Q: The target is the growth inhibitor PemK from Hyphomicrobiales: MERGRIYLMAERGDYTGKPRPVVVMQNPNVQLESVIVVPLTSYDADGSPIRVEIEPTLENGLQKRSFAMCDKITTLPKAKLGISIGTMDIGRLSEIKQVIVDLVDEGEALDETA

The starting minibinder is: SKMTLEEVITYGLYRFANEIGDDDDEPDPKSAAINISAVEEFVAEYGDNLDDYSNEELVQILMGLAYKYLAQ

Co-folded model of the target and the binder:
């Protein structure tokens, strides 16, 4: 599992819903049986600061404009990841990381924050 | 490389949902029934002979089954 790789996951554990793309956020140097992921949605939350917009590209394999659900970062067993559809660019990964940091950091005024 | 049965099903349902414009992350009973019916028929008819088809042929077959059940 490489960081930034996008996989499809059956969210309900069966075939009743739309399979959901998830992006691997875990550091590739950390080898665990689980993987840290952020799910993507095509639902447009209209400028939400906790959603990172990702345009579909040949490299990322997304078929619609998508949004990283940074507040729903989670872990999955590696065996639960399905097919890989592509890889997210490092710029979008960096934005997702920053939003997650902002969500869990109590907002001590760090020099790098806006 | 050759997709497994589960990979074909997952990717085919993903493409089907995107094609019909389903942006809702919560399944409804009709959508769930379409998916289940398509998958059950796909597995019954093609599950033992996946190697007779390319990955894209299998995906298109599954999507065609989903469209069949959508039309009902």
């Amino acid at each position: 599992m490489e960081r930034g790789r996008i996989y499809l996951m059956a969210e309900r554990g069966d075939y009743t819903g739309k399979p959901r793309p998830v992006v691997v956020m875990q550091n590739p140097n950390v080898q665990l049986e689980s993987v840290i992921v952020v799910p993507l949605t095509s639902y447009d939350a209209d400028g939400s600061p906790i959603r990172v917009e990702i345009e579909p590209t040949l490299e990322n394999g997304l078929q619609k404009r998508s949004f990283a659900m940074c507040d729903k970062i989670t872990t999955l067993p590696k065996a639960k990841l399905g097919i890989s559809i592509g890889t997210m660019d490092i710029g979008r990964l960096s934005e997702i990381k920053q939003v997650i940091v902002d969500l869990v950091d109590e907002g001590e005024a760090l020099d790098e924050t806006a | 490389s050759k997709m497994t049965l589960e990979e074909v099903i997952t990717y085919g349902l993903y493409r089907f949902a995107n094609e019909i414009g389903d942006d809702d992350d919560e399944p409804d009973p009709k959508s769930a029934a379409i998916n289940i019916s398509a998958v059950e028929e796909f597995v019954a008819e093609y599950g033992d002979n996946l190697d007779d088809y390319s990955n894209e042929e299998l995906v298109q077959i599954l999507m065609g089954l989903a469209y069949k059940y959508l039309a009902q």

All structures and binding effects here are computational predictions, with no experimental measurements behind them.

What happens with E7->L, I9->V and Y14->Q in the binder's first helix?

A: That variant comes out far behind the start in the prediction. Originally, binder E7 touches target I83, binder I9 meets target Y15, and binder Y14 sits among target L8, K18, P19, P21, Q63 and I85. The variant cannot be placed reliably on the target. Removing an aromatic ring from that largely nonpolar patch is a plausible cause, though the changes are not separated.

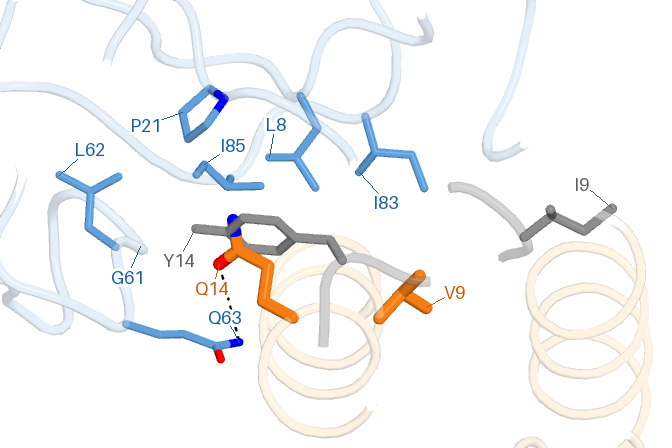
Binder changes Y14->Q and I9->V, with old side chains gray, new ones orange, and target residues including L8, P21 and I85 blue. Only one of the repeated predictions is pictured each time, with dashes for its possible hydrogen bonds; only those that persist from model to model count as bonds in the text.

Q: And Y14->W alone?

A: It comes out ahead in the prediction and becomes the working design. Tryptophan keeps all the tyrosine's neighbors and also reaches target L62, while binder Y11 gains contact with target L8. The larger ring system probably covers this nonpolar patch more fully.

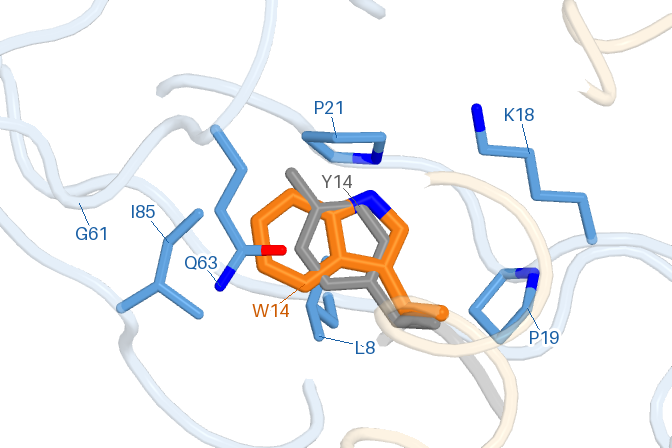
Binder Y14->W among target L8, K18, P19, P21 and I85.

Q: What about D24->E, in the loop after the first helix?

A: The prediction puts it level with the working design, so D24 stays. The aspartate lies against target K18 and T41, forms a salt bridge with target R20, and hydrogen-bonds to target T41 and the S42 backbone. The longer glutamate holds no lasting contact. The contacts don't explain why that loss costs so little.

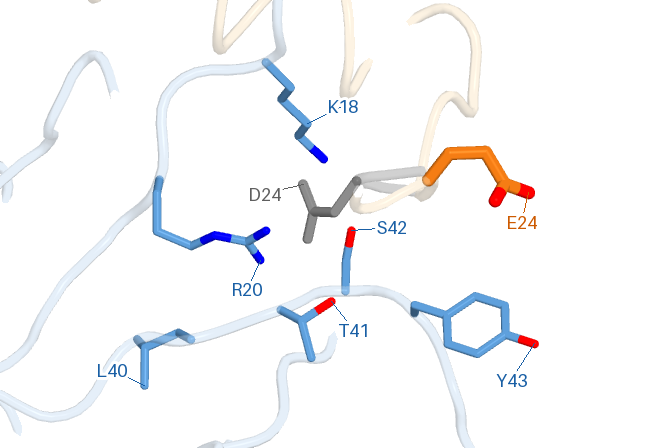
Binder D24->E with target K18, R20, T41 and S42.

Q: How does E6->V in the first helix fare?

A: It comes out about even and is not kept. Both glutamate and valine only graze target Y15, so there seems to be little interaction to gain or lose in this pose.

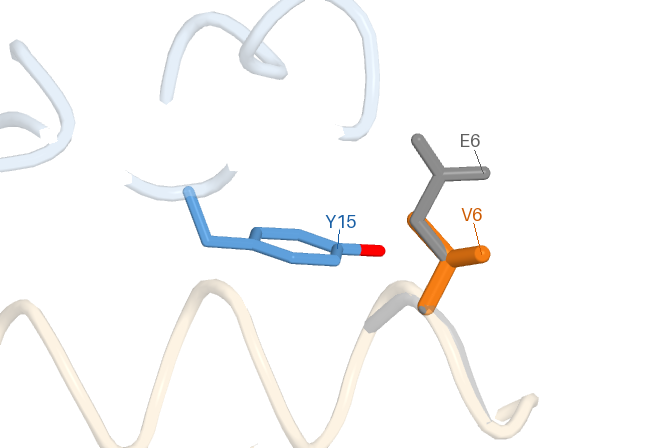
Binder E6->V with target Y15.

Q: Suppose the same helix takes L13->F and W14->R?

A: The pair falls far behind in the prediction. Binder L13 rests on target Y15 and P19, beside the patch covered by binder W14, but the variant has no dependable placement. Arginine's charge probably suits that nonpolar surface poorly, although the bulkier phenylalanine may contribute.

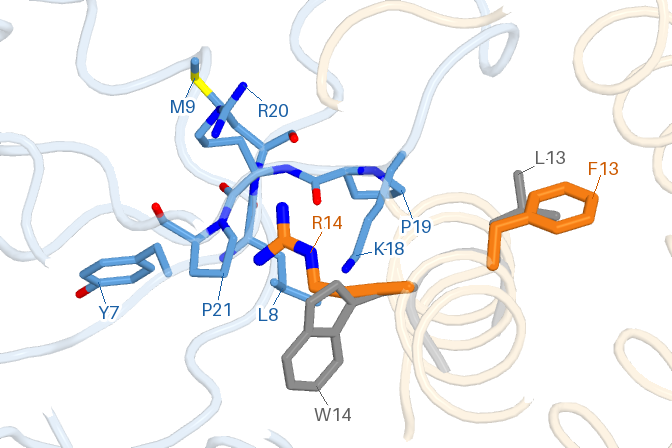
Binder W14->R and L13->F, laid onto the earlier design's pose, with target L8, K18, P19 and P21.

Q: What do E7->D, I9->L and A17->M do, all in the first helix?

A: Together they come out ahead in the prediction, and all three enter the working design. Binder D7 still meets target I83, and binder L9 still meets target Y15. Where alanine touches only target K18, the long, flexible methionine also reaches target G17. Binder E6 gains a hydrogen bond to the target G13 backbone, and binder D24 gains one to target S42 as binder D23 loses its own. Binder W14 slips away from target K18 and L62. Methionine's reach may help, but no single change can take the credit.

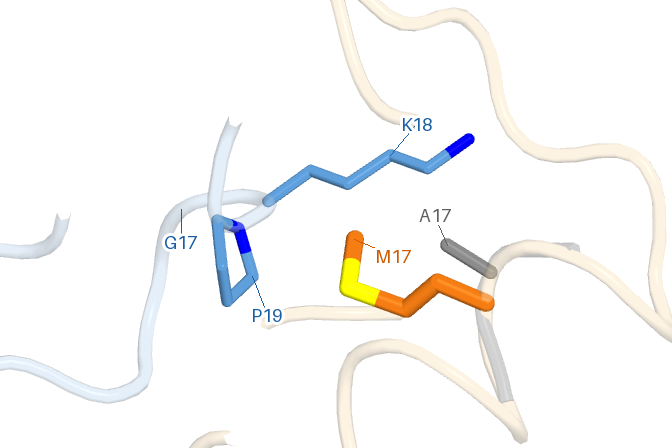
Binder A17->M with target G17, K18 and P19.

Q: And reversing a loop charge with D25->K?

A: The result is level in the prediction, and the working design keeps D25. The aspartate's salt bridge with target R20 gives way to lysine lying against target Y43, and binder W14 regains target K18 and L62. Binder E6 loses its bond to target G13, and binder D24 its backbone bond to target R20. The gains and losses may roughly cancel.

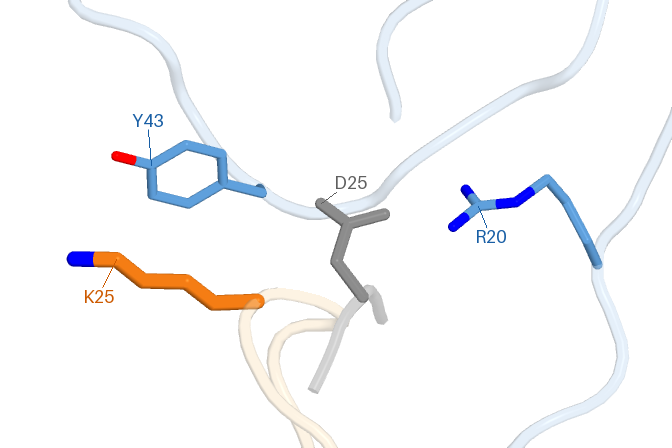
Binder D25->K with target R20 and Y43.

Q: What comes of L9->V with N18->F in the first helix?

A: This variant lands far behind in the prediction. Valine preserves the contact with target Y15. Binder N18 hydrogen-bonds to target K18 and touches target K64; phenylalanine loses that bond, though it contacts target S42 and K64 and bonds to K64 through its backbone. Binder D22 also trades its backbone bond to target K18 for a salt bridge. A small polar residue may fit between these lysines better than a ring does, but valine's share is unknown.

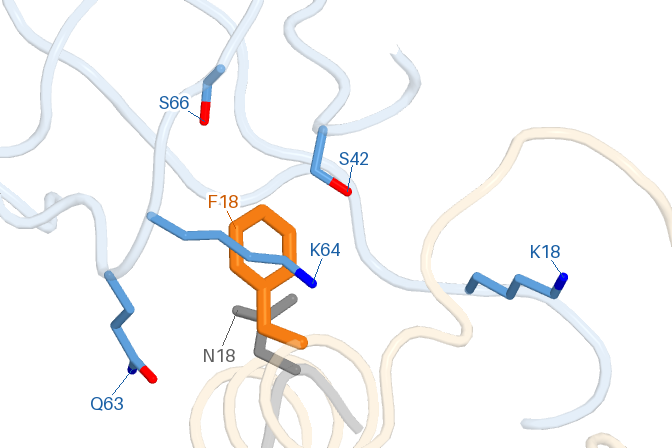
Binder N18->F with target K18, S42 and K64.

Q: How about D22->Y and D24->E in the loop, plus A32->V in the second helix?

A: They come out even with the working design and are not carried forward. Binder position 22 bonds to target K18 through its backbone, which tyrosine can do too. This time binder E24 retains the aspartate's salt bridge to target K18 and hydrogen bonds to target S42. Valine, like alanine, rests against target T16. Preserving these interactions may explain the tie.

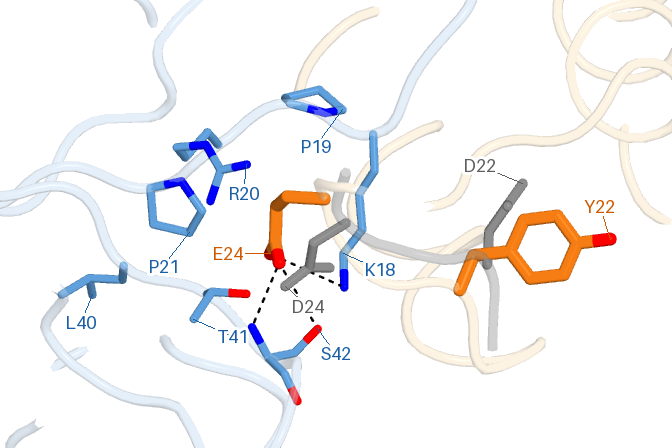
Binder D24->E and D22->Y with target K18, R20, T41 and S42.

Q: Where do M17->L and N18->R, in the first helix, leave things?

A: Far behind the working design in the prediction. Leucine keeps methionine's contact with target K18 but misses target G17. Arginine hydrogen-bonds to target S66 and the backbone of target L62 and K64, yet gives up asparagine's bond to target K18. Binder D22 again swaps its backbone bond to that lysine for a salt bridge. The new bonds apparently fail to offset what the pair disturbs.

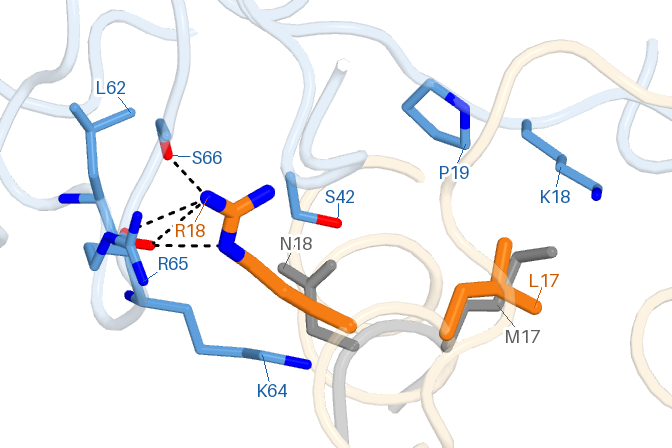
Binder N18->R and M17->L with target K18, L62, K64 and S66.

Q: What if that helix takes D7->E, W14->Y and N18->D?

A: The prediction places the variant far behind. Binder position 7 still touches target I83, while tyrosine picks up target K18 but loses target I85. Binder D18 forms salt bridges with target K18 and K64, and binder E6 loses its hydrogen bonds to target G13 and Y15. Undoing the favorable tryptophan change probably accounts for some of the drop, so the aspartate cannot be judged alone.

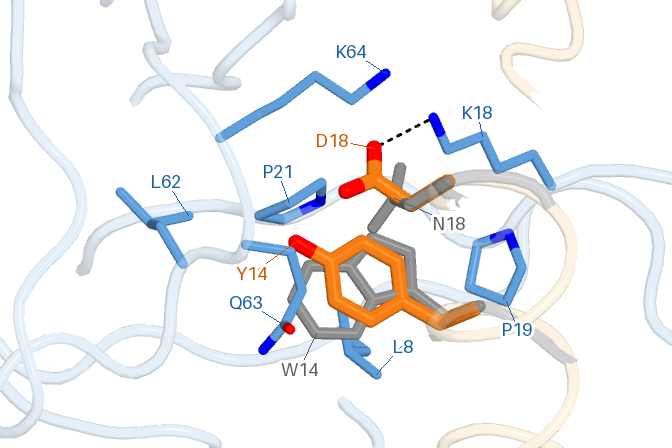
Binder W14->Y and N18->D with target L8, K18, P21 and K64.

Q: And W14->M and R15->Y in the first helix, with N35->M in the second?

A: These come out far behind in the prediction, with no trustworthy arrangement of the complex. In the working design, binder W14 covers the nonpolar patch, binder R15 touches target Q63, and binder N35 hydrogen-bonds to the target Y15 backbone. Methionine offers neither tryptophan's broad, flat face nor asparagine's hydrogen-bond donor, and either loss could matter.

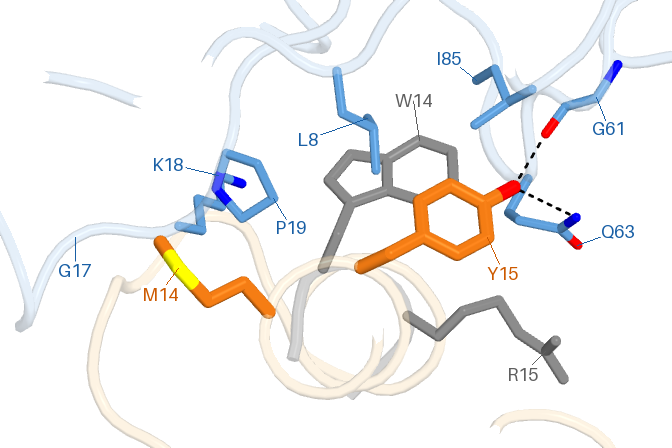
Binder W14->M and R15->Y with target L8, P19, Q63 and I85.

Q: How do E6->A, D7->G and M17->F in the first helix compare?

A: They trail far behind in the prediction. Alanine cannot make glutamate's hydrogen bonds to target G13 and Y15, glycine hardly reaches target I83, and phenylalanine keeps target K18 but loses target G17. Binder N18 also loses its bond to target K18. Glycine tends to destabilize helices, which could add to the cost of these lost contacts.

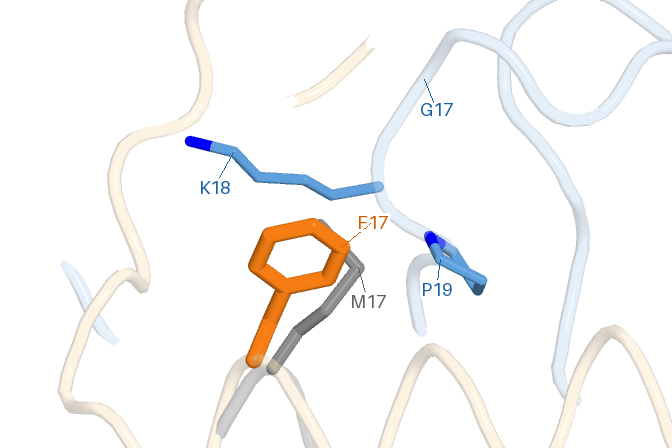
Binder M17->F with target G17, K18 and P19.

Q: What about D7->I, L9->A and Y11->F in that helix?

A: This set comes out far behind, and its predicted position on the target is uncertain. Beforehand, binder D7 meets target I83, binder L9 meets target Y15, and binder Y11 lies against target L8 and I85. Shortening the leucine could remove support from the target's tyrosine, but there are no reliable new contacts to confirm that.

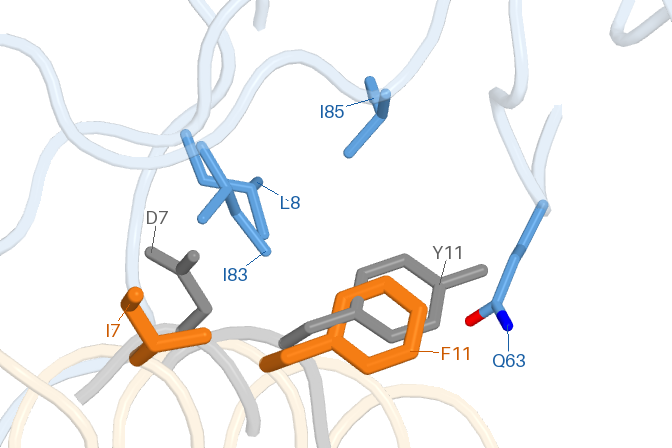
Binder Y11->F and D7->I with target L8, I83 and I85.

Q: What happens when L13->R in the first helix accompanies D25->K in the loop?

A: The pair comes out ahead in the prediction, and both join the working design. Arginine keeps leucine's contact with target Y15, adds target P19 and hydrogen-bonds to the target G17 backbone. Its hydrocarbon stem can lie along rings while its tip donates to a carbonyl. Lysine again exchanges the salt bridge with target R20 for contact with target Y43, and binder W14 recovers target K18 and L62. Since D25->K alone is level, arginine probably drives the gain, though the two might cooperate.

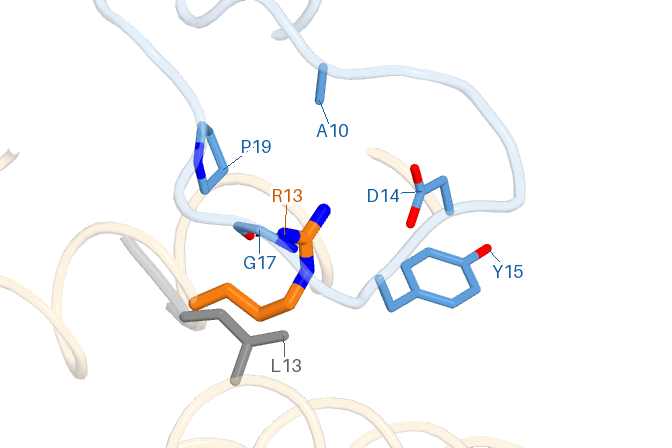
Binder L13->R with target Y15, G17 and P19.

Q: And D7->N and R13->Y in the first helix, with N35->Q in the second?

A: Against the new working design, they come out far behind in the prediction. Binder N7 still touches target I83, and binder position 35 stays at the fringe of the interface. Tyrosine retains target P19 but loses target Y15 and the bond to target G17, while binder E6 also lets go of target Y15. A looser hold on this target loop is a likely explanation.

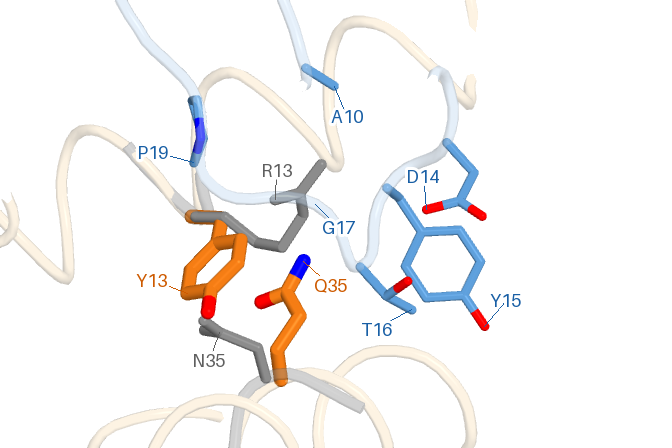
Binder R13->Y and N35->Q with target Y15, T16, G17 and P19.

Q: What if N35->Q comes with the loop changes D24->P and K25->L?

A: That variant is also far behind in the prediction. Proline only brushes target R20, losing aspartate's salt bridge with target K18 and hydrogen bonds to target S42. Leucine gives up target Y43, although binder Q35 gains a bond to the target G17 backbone. Because D24->E earlier loses its contacts at no clear cost, proline's restriction of the loop's shape or the accompanying changes may matter as well.

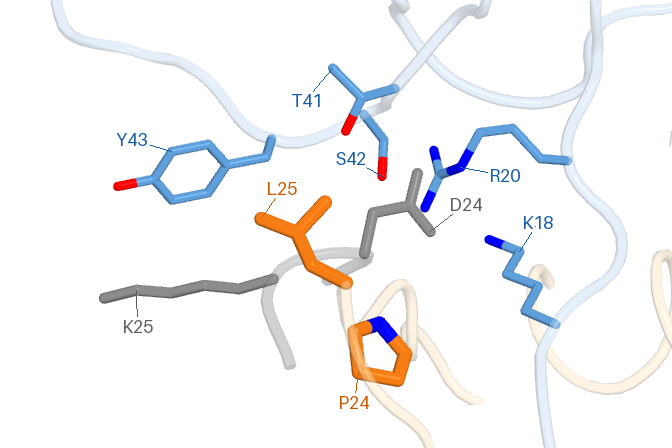
Binder D24->P and K25->L with target K18, R20, S42 and Y43.

Q: How do R13->K in the first helix, D24->F in the loop and N35->A in the second helix fare?

A: The prediction puts them far behind. Lysine preserves arginine's contacts and adds bonds to the backbone of target D14 and Y15. Phenylalanine finds no stable partner in place of target K18 and S42, and alanine only skims target Y15, which binder E6 releases. Replacing the loop's acid with a nonpolar ring is a reasonable suspect, but it is not isolated.

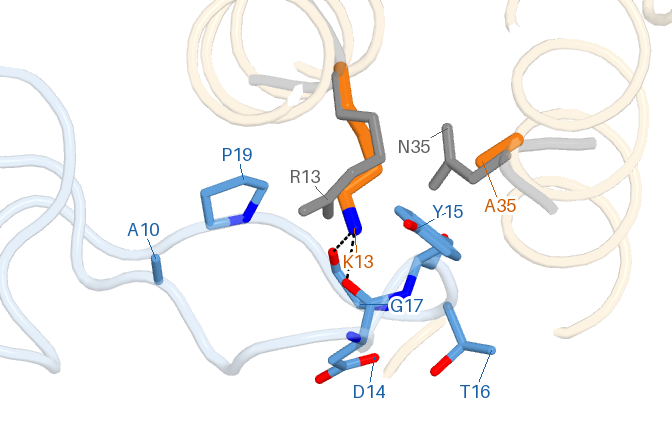
Binder R13->K and N35->A with target D14, Y15, G17 and P19.

Q: And N18->D in the first helix, with A32->G and I36->L in the second?

A: They come out behind in the prediction and are not kept. Aspartate replaces asparagine's hydrogen bond to target K18 with a salt bridge and stays against target K64. Glycine nearly loses alanine's contact with target T16, while leucine maintains isoleucine's. The cost could come from glycine loosening the helix or from shielding aspartate's charge from water.

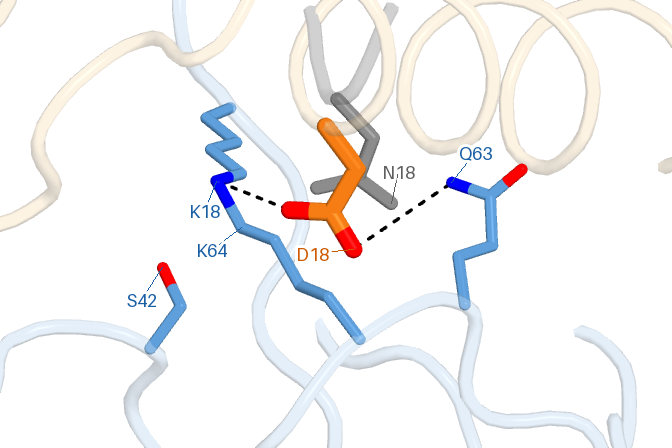
Binder N18->D with target K18, Q63 and K64.

Q: Which design is best overall?

A: The working design carrying E7->D, I9->L, L13->R, Y14->W, A17->M and D25->K. It comes out far ahead of the start, with a confidently predicted interface.

Its sequence is: SKMTLEDVLTYGRWRFMNEIGDDDKEPDPKSAAINISAVEEFVAEYGDNLDDYSNEELVQILMGLAYKYLAQ

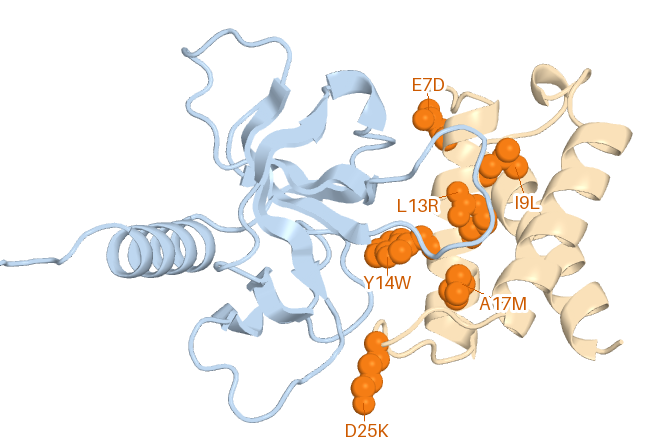
The whole final complex, with the target pale blue, the binder pale orange, and side chains that differ from the start as orange spheres.

Q: What does this target want from a binder?

A: The predictions favor an interface carried mainly by the binder's first helix. The clearest preference is tryptophan at binder position 14, spread over target L8, P19, P21, L62 and I85. Next comes arginine at position 13, which lies along target Y15 and P19 while bonding to the target G17 backbone. Binder L9 against target Y15, M17 against target K18, and D7 against target I83 are favored as a group. Binder T10 and Y11 extend the nonpolar contact, and the second helix rests on target Y15 and T16.

Around target K18, K64 and S42, the predictions favor polar partners: asparagine at binder position 18 and an acidic residue at 24. Binder position 25 accepts either aspartate or lysine.

The changes to avoid are less certain, because each comes with others. Variants fall behind when they remove the aromatic ring at binder position 14, put aromatic rings at 13 or 17, replace N18, put proline or phenylalanine at 24, or introduce glycine into a helix. Extra hydrogen bonds or salt bridges do not by themselves ensure stronger predicted binding.